# Mutating a minibinder against an AraC family regulator

How can a small helical protein hold a surface where greasy side chains sit among charges and exposed loop backbone? That is the problem posed by this site on an AraC family transcriptional regulator from Enterobacteriaceae. Nothing here was tested at the bench: structures and binding effects alike are computed.

Target sequence: MVVWVSGCSCYETIGVMTLLNDRGIVARDFCAGSRPGAGDTLVLCFSSAPLLGWYRYLKTVLRVAGRYDVRLIVLCPEVVYRSGLVCGRNMVTVNGESELFQLIQVLTQTVLNNFQKGDKEDNQKVMWPVFLEKASEILLISPSSETDVTGARRAYSQRSLMLQYLGFSSLLKLKVFMADGRIFR

Starting minibinder, 65 residues: LTRLERYKIELARVLKESPRIKRITALLMDGVDSPNERDEIVRQVMQHVLFWRARGIDLDRPPGD

The predicted pose of the binder on its target:
């Protein structure tokens, strides 16, 4: 089995290739001129990229998924992994910020497992346009402008529930993810 | 110096040189009073700056569509 590896950092891609080769999985660098065959696996190592501006890699994932007939495994930052924004047919995401031993086990099992059709068709997945709308609504919730304690507590609870729905652990992380001018359009 | 202290010094330079990073930083800092949250914003912006500089990407160039 040949697995192609590409990513945003040579440290991450080399680490992933080394990990896979140590488990007897032939892993090679995916570069310009690479010709993956139909049904080959491609691991996209984007978990080391900063959350600020990560939408660029979302666009790359979508482009690669459209261009190549491959099994995609996308290593995401934990926040992006939890958000469910990276989804599609023949695509599986991995939390690339998980503890090293857990990451090794999950990645190895994901590469070796058959995922020809995943559960990525779940209607609870938040599509990008809907995500942008909901994220903008959350940023308009202003507990500090409420005139009483009860109103402020209700606003904090509402914001917290919406953040959990989008898979973000904090408002600050959502603000960081949304700060690039393209996202806030 | 700690990493955060080095980040604050370098970010001050970046803010003078990059209108886009200055605008992003202002957007994130707006309404943020907590010192811990402001420090986290400094880390997030500097991680972004350092990551893209290491790739040779102009911080003021709009991302491609």
């Amino acid at each position: 089995m040949v697995v192609w590896v590409s990513g945003c950092s040579c440290y991450e891609t080399i680490g992933v290739m080394t990990l896979l080769n140590d488990r007897g999985i032939v892993a090679r660098d995916f570069c310009a001129g690479s010709r993956p065959g139909a049904g080959d696996t491609l691991v996209l190592c984007f978990s080391s990229a900063p959350l600020l501006g990560w939408y660029r890699y979302l666009k790359t994932v979508l482009r690669v998924a459209g261009r190549y007939d491959v099994r995609l495994i996308v290593l995401c930052p934990e926040v992006v992994y939890r958000s469910g924004l990276v989804c599609g047919r023949n695509m599986v995401t991995v939390n690339g910020e998980s503890e090293l031993f857990q990451l090794i086990q999950v990645l190895t099992q994901t590469v070796l497992n058959n995922f020809q059709k995943g559960d990525k068709e779940d209607n609870q997945k938040v599509m990008w346009p809907v995500f942008l709308e909901k994220a903008s609504e959350i940023l308009l919730i202003s507990p500090s402008s409420e005139t009483d304690v009860t109103g402020a507590r209700r606003a904090y609870s509402q914001r917290s529930l919406m953040l959990q729905y989008l898979g973000f652990s904090s408002l600050l992380k959502l603000k960081v993810f949304m700060a690039d001018g393209r996202i806030f359009r | 110096l700690t990493r955060l202290e080095r980040y604050k010094i370098e970010l001050a330079r970046v803010l003078k040189e990059s209108p886009r990073i200055k605008r992003i930083t202002a957007l994130l800092m707006d309404g943020v009073d907590s010192p811990n949250e402001r420090d986290e914003i400094v880390r997030q912006v500097m991680q972004h700056v350092l990551f893209w500089r290491a790739r040779g990407i102009d911080l003021d160039r709009p991302p491609g569509d």

The binder engages the site through its second and third helices. They face target helix residues such as R56, L172, K175 and V176, and target loops that include C8, S9, S48 to L52, A179, D180 and F184. Each candidate is compared with the baseline, the best design so far, and all mutations are in the binder.

## Candidate 1: E to A at position 40

Changing E to A at position 40 is predicted to diminish binding sharply. In the baseline, E40 on helix 3 rests against target L172, while the candidate has no reliable pose. Glutamate has a short hydrocarbon stretch beneath its charge, and alanine may be too small to replace it. The mutation is dropped.

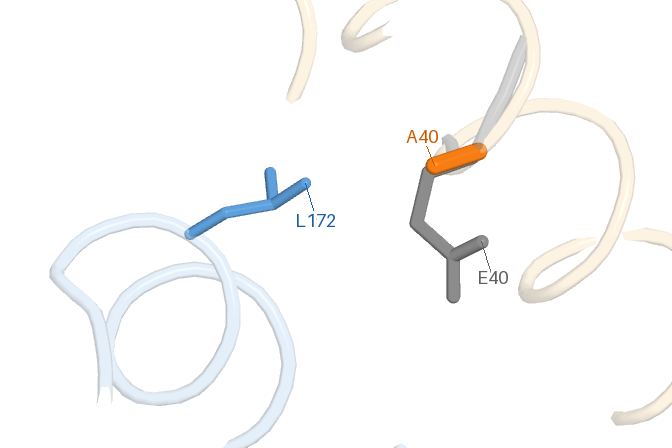
E to A at position 40 beside target L172, overlaid on the baseline pose, with the old side chain gray, the new one orange and the target blue. In every panel, a dashed line is a polar contact in that particular model; the description keeps to bonds found in a majority of the models.

## Candidate 2: L to A at position 28, F to M at position 51

Together, L to A at position 28 and F to M at position 51 are predicted to diminish binding greatly. L28 on helix 2 normally meets target K175, V176 and A179, and F51 on helix 3 covers target C8, A49 and P50. The candidate cannot be placed with confidence. Lost nonpolar surface is a plausible cause, but neither mutation can be singled out, and neither is kept.

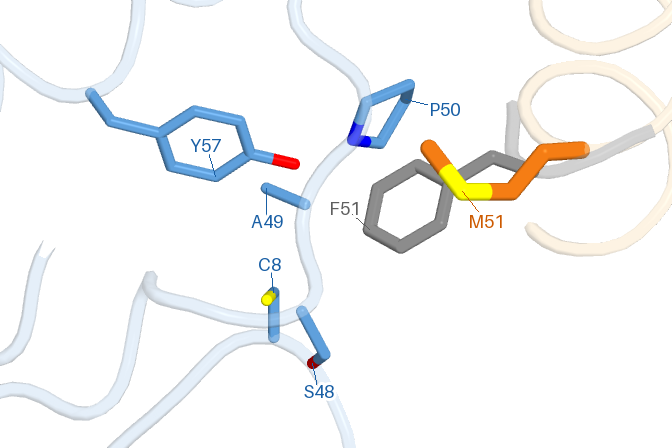
F to M at position 51, with target C8, S48, A49, P50 and Y57.

## Candidate 3: E to D at position 40

E to D at position 40 is predicted to diminish binding steeply, so it is discarded. Aspartate keeps the charge but is one methylene shorter, and the pose becomes uncertain. Read alongside the alanine result, this suggests that E40 needs its length to reach target L172.

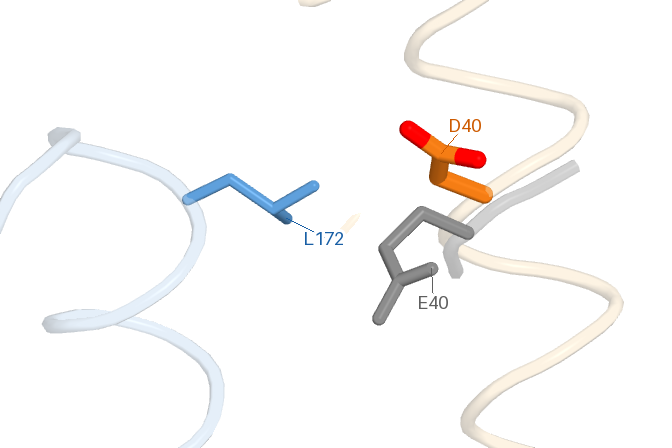
E to D at position 40, next to target L172.

## Candidate 4: G to N at position 64

With G to N at position 64, predicted binding is essentially unchanged. Neither residue holds a lasting target contact from this terminal loop. Binder I24 picks up a contact with target D180, to no evident benefit, and the baseline stands.

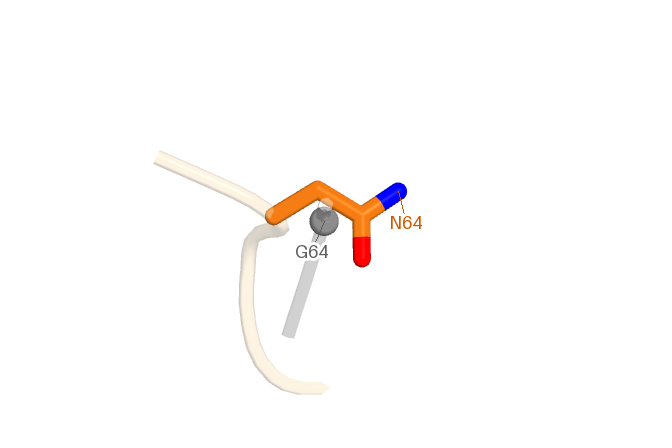
G to N at position 64, with the baseline overlaid on the new pose and no target residue near enough to draw.

## Candidate 5: L to S at position 28, Q to N at position 44

Pairing L to S at position 28 with Q to N at position 44 is predicted to diminish binding severely. Both original residues lean on target V176, one from each helix, and no dependable pose survives their replacement. Shortening both may leave that valine poorly covered, though their separate effects are unknown here. The pair is set aside.

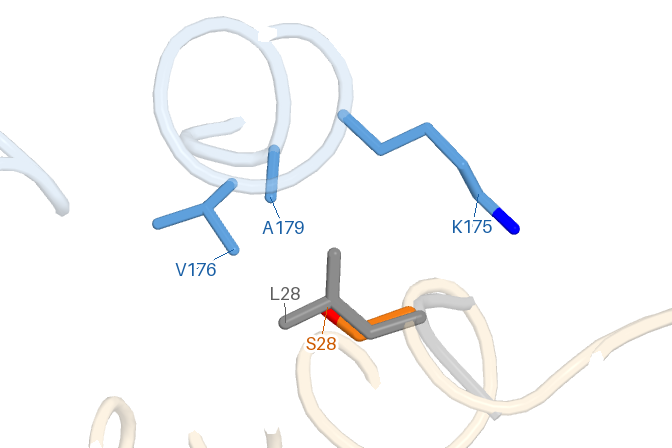
L to S at position 28, overlaid on the baseline pose near target K175, V176 and A179.

## Candidate 6: R to E at position 3, L to Q at position 27

R to E at position 3 and L to Q at position 27 are jointly predicted to boost binding. Position 3, on helix 1, has no persistent target contact before or after. On helix 2, Q27 still lies against target F184 as leucine did, and its amide adds a hydrogen bond to that residue's backbone. Binder I24 also gains contact with target D180.

Glutamine may suit a spot offering both a ring and exposed backbone, but the charge reversal at position 3 could also contribute. Both mutations enter the baseline.

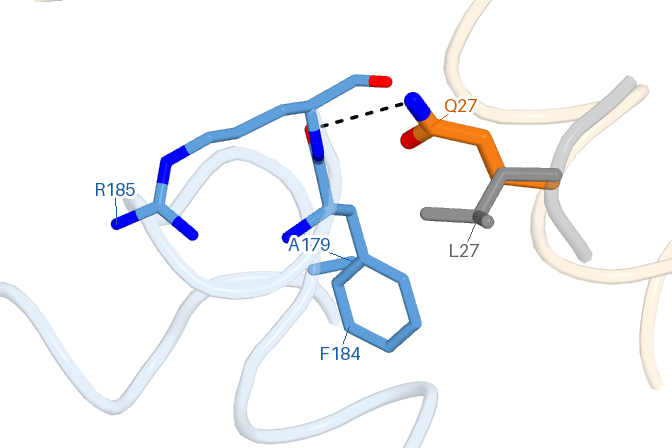
L to Q at position 27, with target A179, F184 and R185.

## Candidate 7: I to H at position 24, Q to Y at position 27

The combination of I to H at position 24 and Q to Y at position 27 is predicted to diminish binding heavily. Baseline I24 touches target L52 and D180, while Q27 engages target F184. With rings at both positions, the binder's placement is unreliable. Crowding along helix 2 is possible, but either mutation could be responsible, and both are dropped.

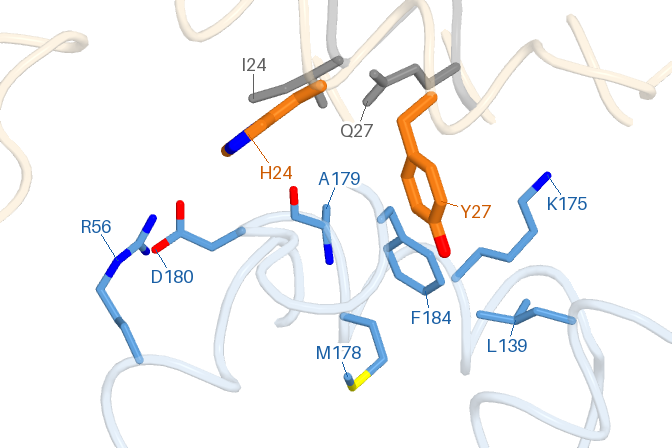
I to H at position 24 and Q to Y at position 27, near target residues including R56, A179, D180 and F184.

## Candidate 8: Q to W at position 44

Q to W at position 44 is predicted to diminish binding by a wide margin. Where glutamine meets target V176, tryptophan also reaches target L52 and L172, and the binder shifts. The indole probably fits only by disturbing the surrounding interface, so wider contact need not mean a better fit. Q44 stays.

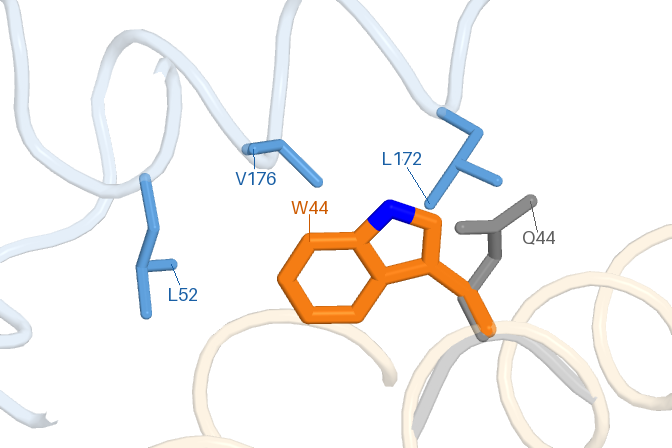
Q to W at position 44 with target L52, L172 and V176, the baseline overlaid on the new pose.

## Candidate 9: R to N at position 55

Changing R to N at position 55 is predicted to boost binding. In the current baseline, this helix 3 arginine forms hydrogen bonds to target S9 and the backbone of target C8. Asparagine gives up the C8 bond, keeps one to S9 and nestles against that serine. A compact amide may fit this loop more closely, with less flexibility to lose on binding. N55 joins the baseline.

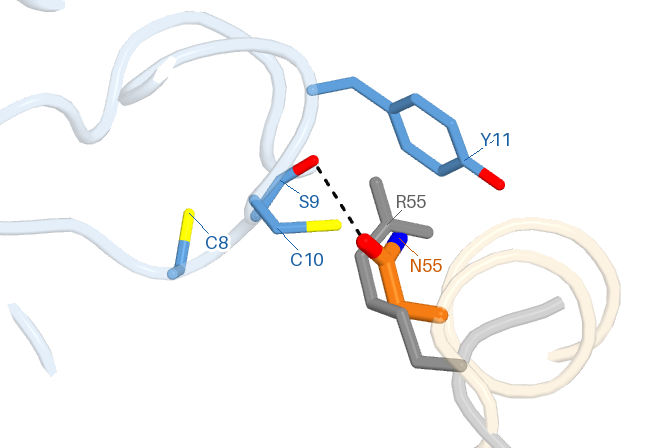
R to N at position 55, beside target C8, S9, C10 and Y11.

## Candidate 10: H to K at position 48, F to I at position 51

Made together, H to K at position 48 and F to I at position 51 are predicted to diminish binding drastically. H48 lies against target L52, and F51 now spans target S9, S48, A49 and P50. The candidate lacks a trustworthy pose. Flat rings may cover these loops better than lysine and isoleucine do, although the pair cannot show which loss matters. Neither is retained.

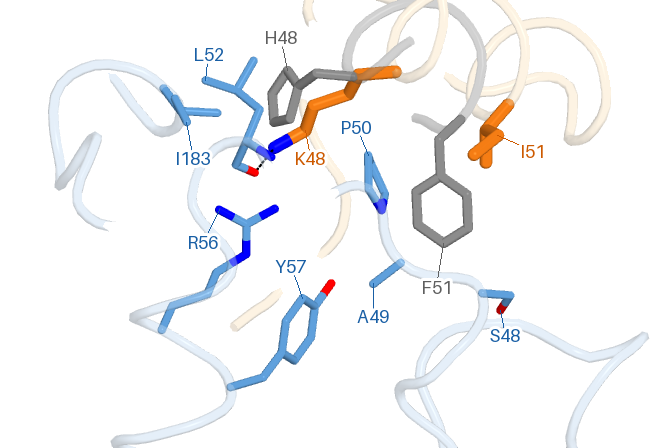
H to K at position 48 and F to I at position 51, near target residues including S48, A49, P50 and L52.

## Candidate 11: D to K at position 30

D to K at position 30 leaves predicted binding about where it was. Either side chain only grazes target K175 from this binder loop, which probably explains why reversing the charge matters so little. The baseline keeps D30.

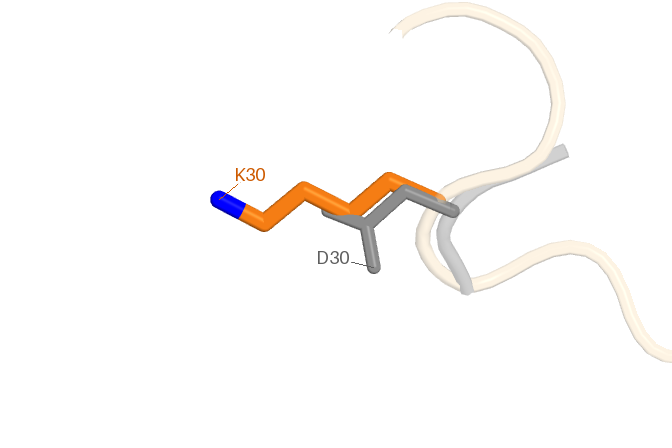
D to K at position 30, with no target residue close enough to show.

## Candidate 12: I to V at position 41, G to D at position 64

Little change in binding is predicted for I to V at position 41 with G to D at position 64. On helix 3, V41 preserves isoleucine's contact with target L172, while D64 brushes target R56, which glycine did not. Elsewhere, binder P63 meets target D180 and binder V45 loses target L52. These exchanges bring no net advantage, and the pair is not adopted.

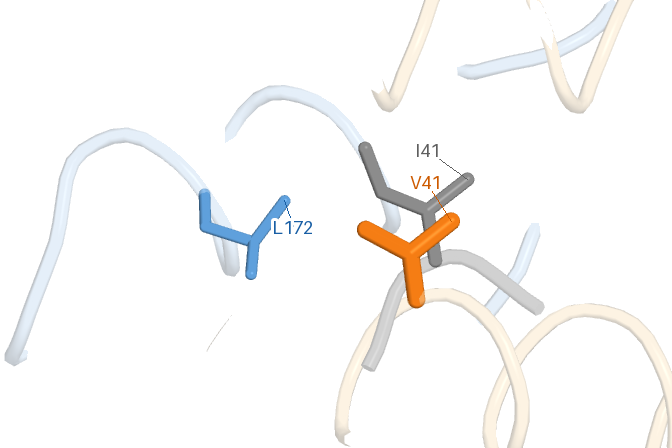
I to V at position 41, next to target L172.

## Candidate 13: I to V at position 41

On its own, I to V at position 41 is predicted to leave binding much the same. Valine still reaches target L172, suggesting that isoleucine's extra carbon is dispensable. With nothing gained, I41 remains.

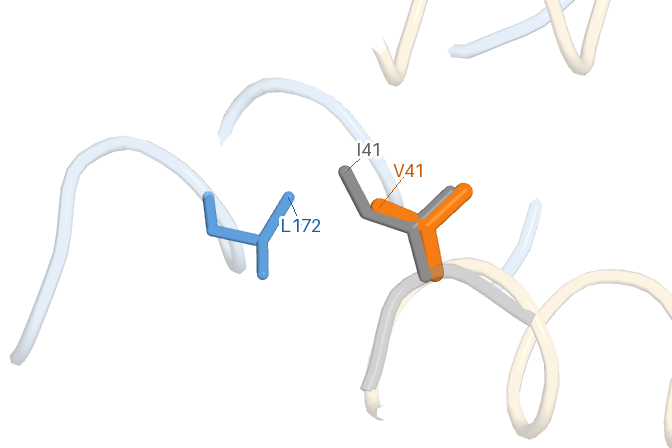
I to V at position 41 as a single mutation, with target L172.

## Candidate 14: L to Q at position 28

L to Q at position 28 is predicted to diminish binding dramatically. The baseline leucine sits against target K175 and V176, whereas glutamine yields no convincing pose. This mutation isolates the position and is consistent with the earlier alanine and serine pairs: the spot seems to need nonpolar bulk against valine and the lysine's hydrocarbon chain. L28 is kept.

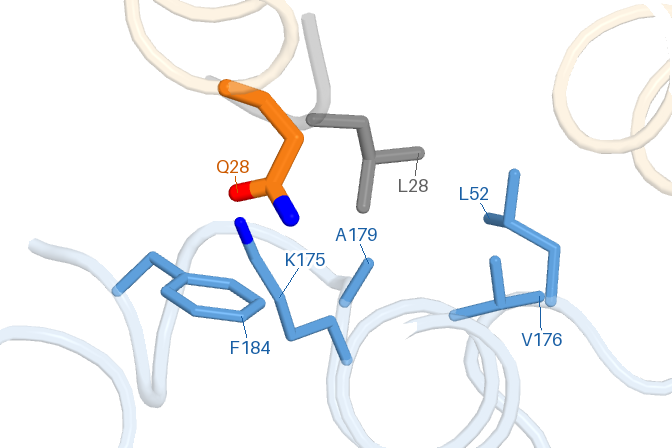
L to Q at position 28, overlaid on the baseline pose with target L52, K175, V176, A179 and F184.

## Candidate 15: Q to T at position 27

Predicted binding holds roughly steady with Q to T at position 27. Both residues touch target F184, and Q27 no longer shows its backbone hydrogen bond in the current baseline. That bond therefore seems inessential, and a smaller polar residue can serve. Q27 stays.

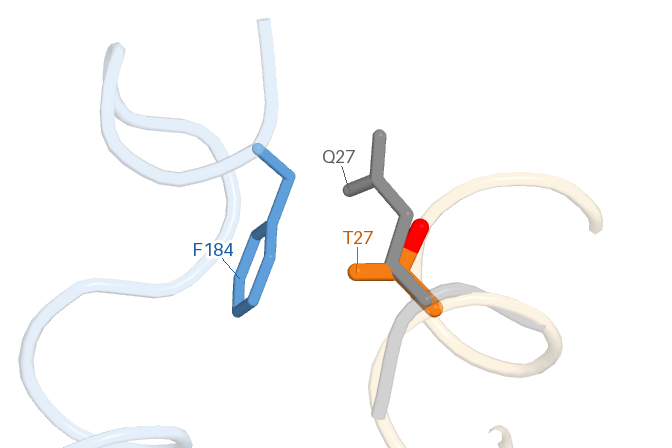
Q to T at position 27, beside target F184.

## Candidate 16: I to W at position 24

I to W at position 24 is predicted to diminish binding strongly. Tryptophan keeps the contact with target L52, and binder H48 gains one with target P50, but binder R20 loses its salt bridge to target D180. The bulky ring may disrupt that neighboring charge pair, so the mutation is dropped.

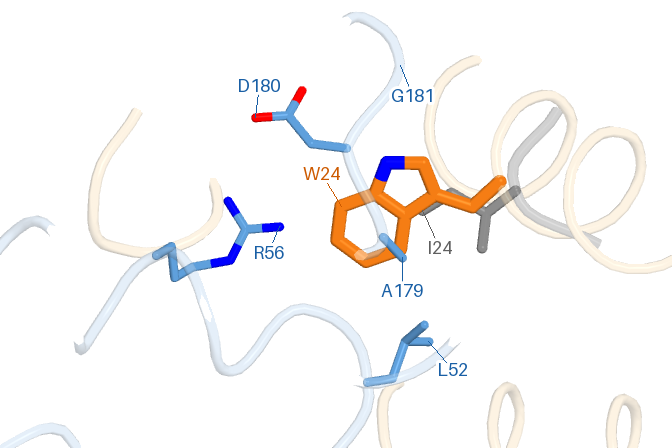
I to W at position 24, with target L52, R56, A179, D180 and G181.

## The final design

The best design is candidate 9, carrying R to E at position 3, L to Q at position 27 and R to N at position 55. Its modelled interface is confident, and it is predicted to bind far better than the starting design.

Final sequence: LTELERYKIELARVLKESPRIKRITAQLMDGVDSPNERDEIVRQVMQHVLFWRANGIDLDRPPGD

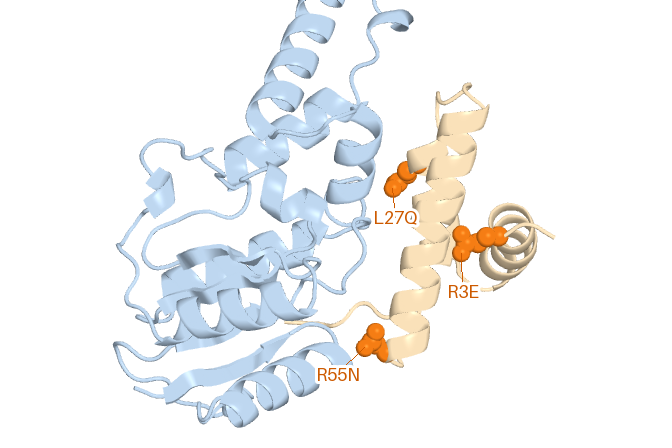
The final complex, with the target pale blue, the binder pale orange and the mutated side chains as orange spheres.

## What this target wants from a binder

The predictions favor close-fitting nonpolar contact with target L52, L172 and V176. On the binder, that means leucine at position 28, a modest aliphatic residue at 24, and isoleucine or valine at 41. E40 and Q44 contribute too, probably through the hydrocarbon portions of their polar side chains. H48 and F51 cover the target loop from S48 to L52 and are worth keeping, though they were only changed in pairs.

Around that core, the predictions favor asparagine at binder position 55 against target S9, and accept glutamine or threonine at 27 against target F184. The salt bridge from binder R20 to target D180 appears worth protecting, even with target R56 close by. Binder positions 30 and 64 tolerate the mutations tried. The changes to avoid are shortening position 40, making 28 polar, and placing tryptophan at 24 or 44.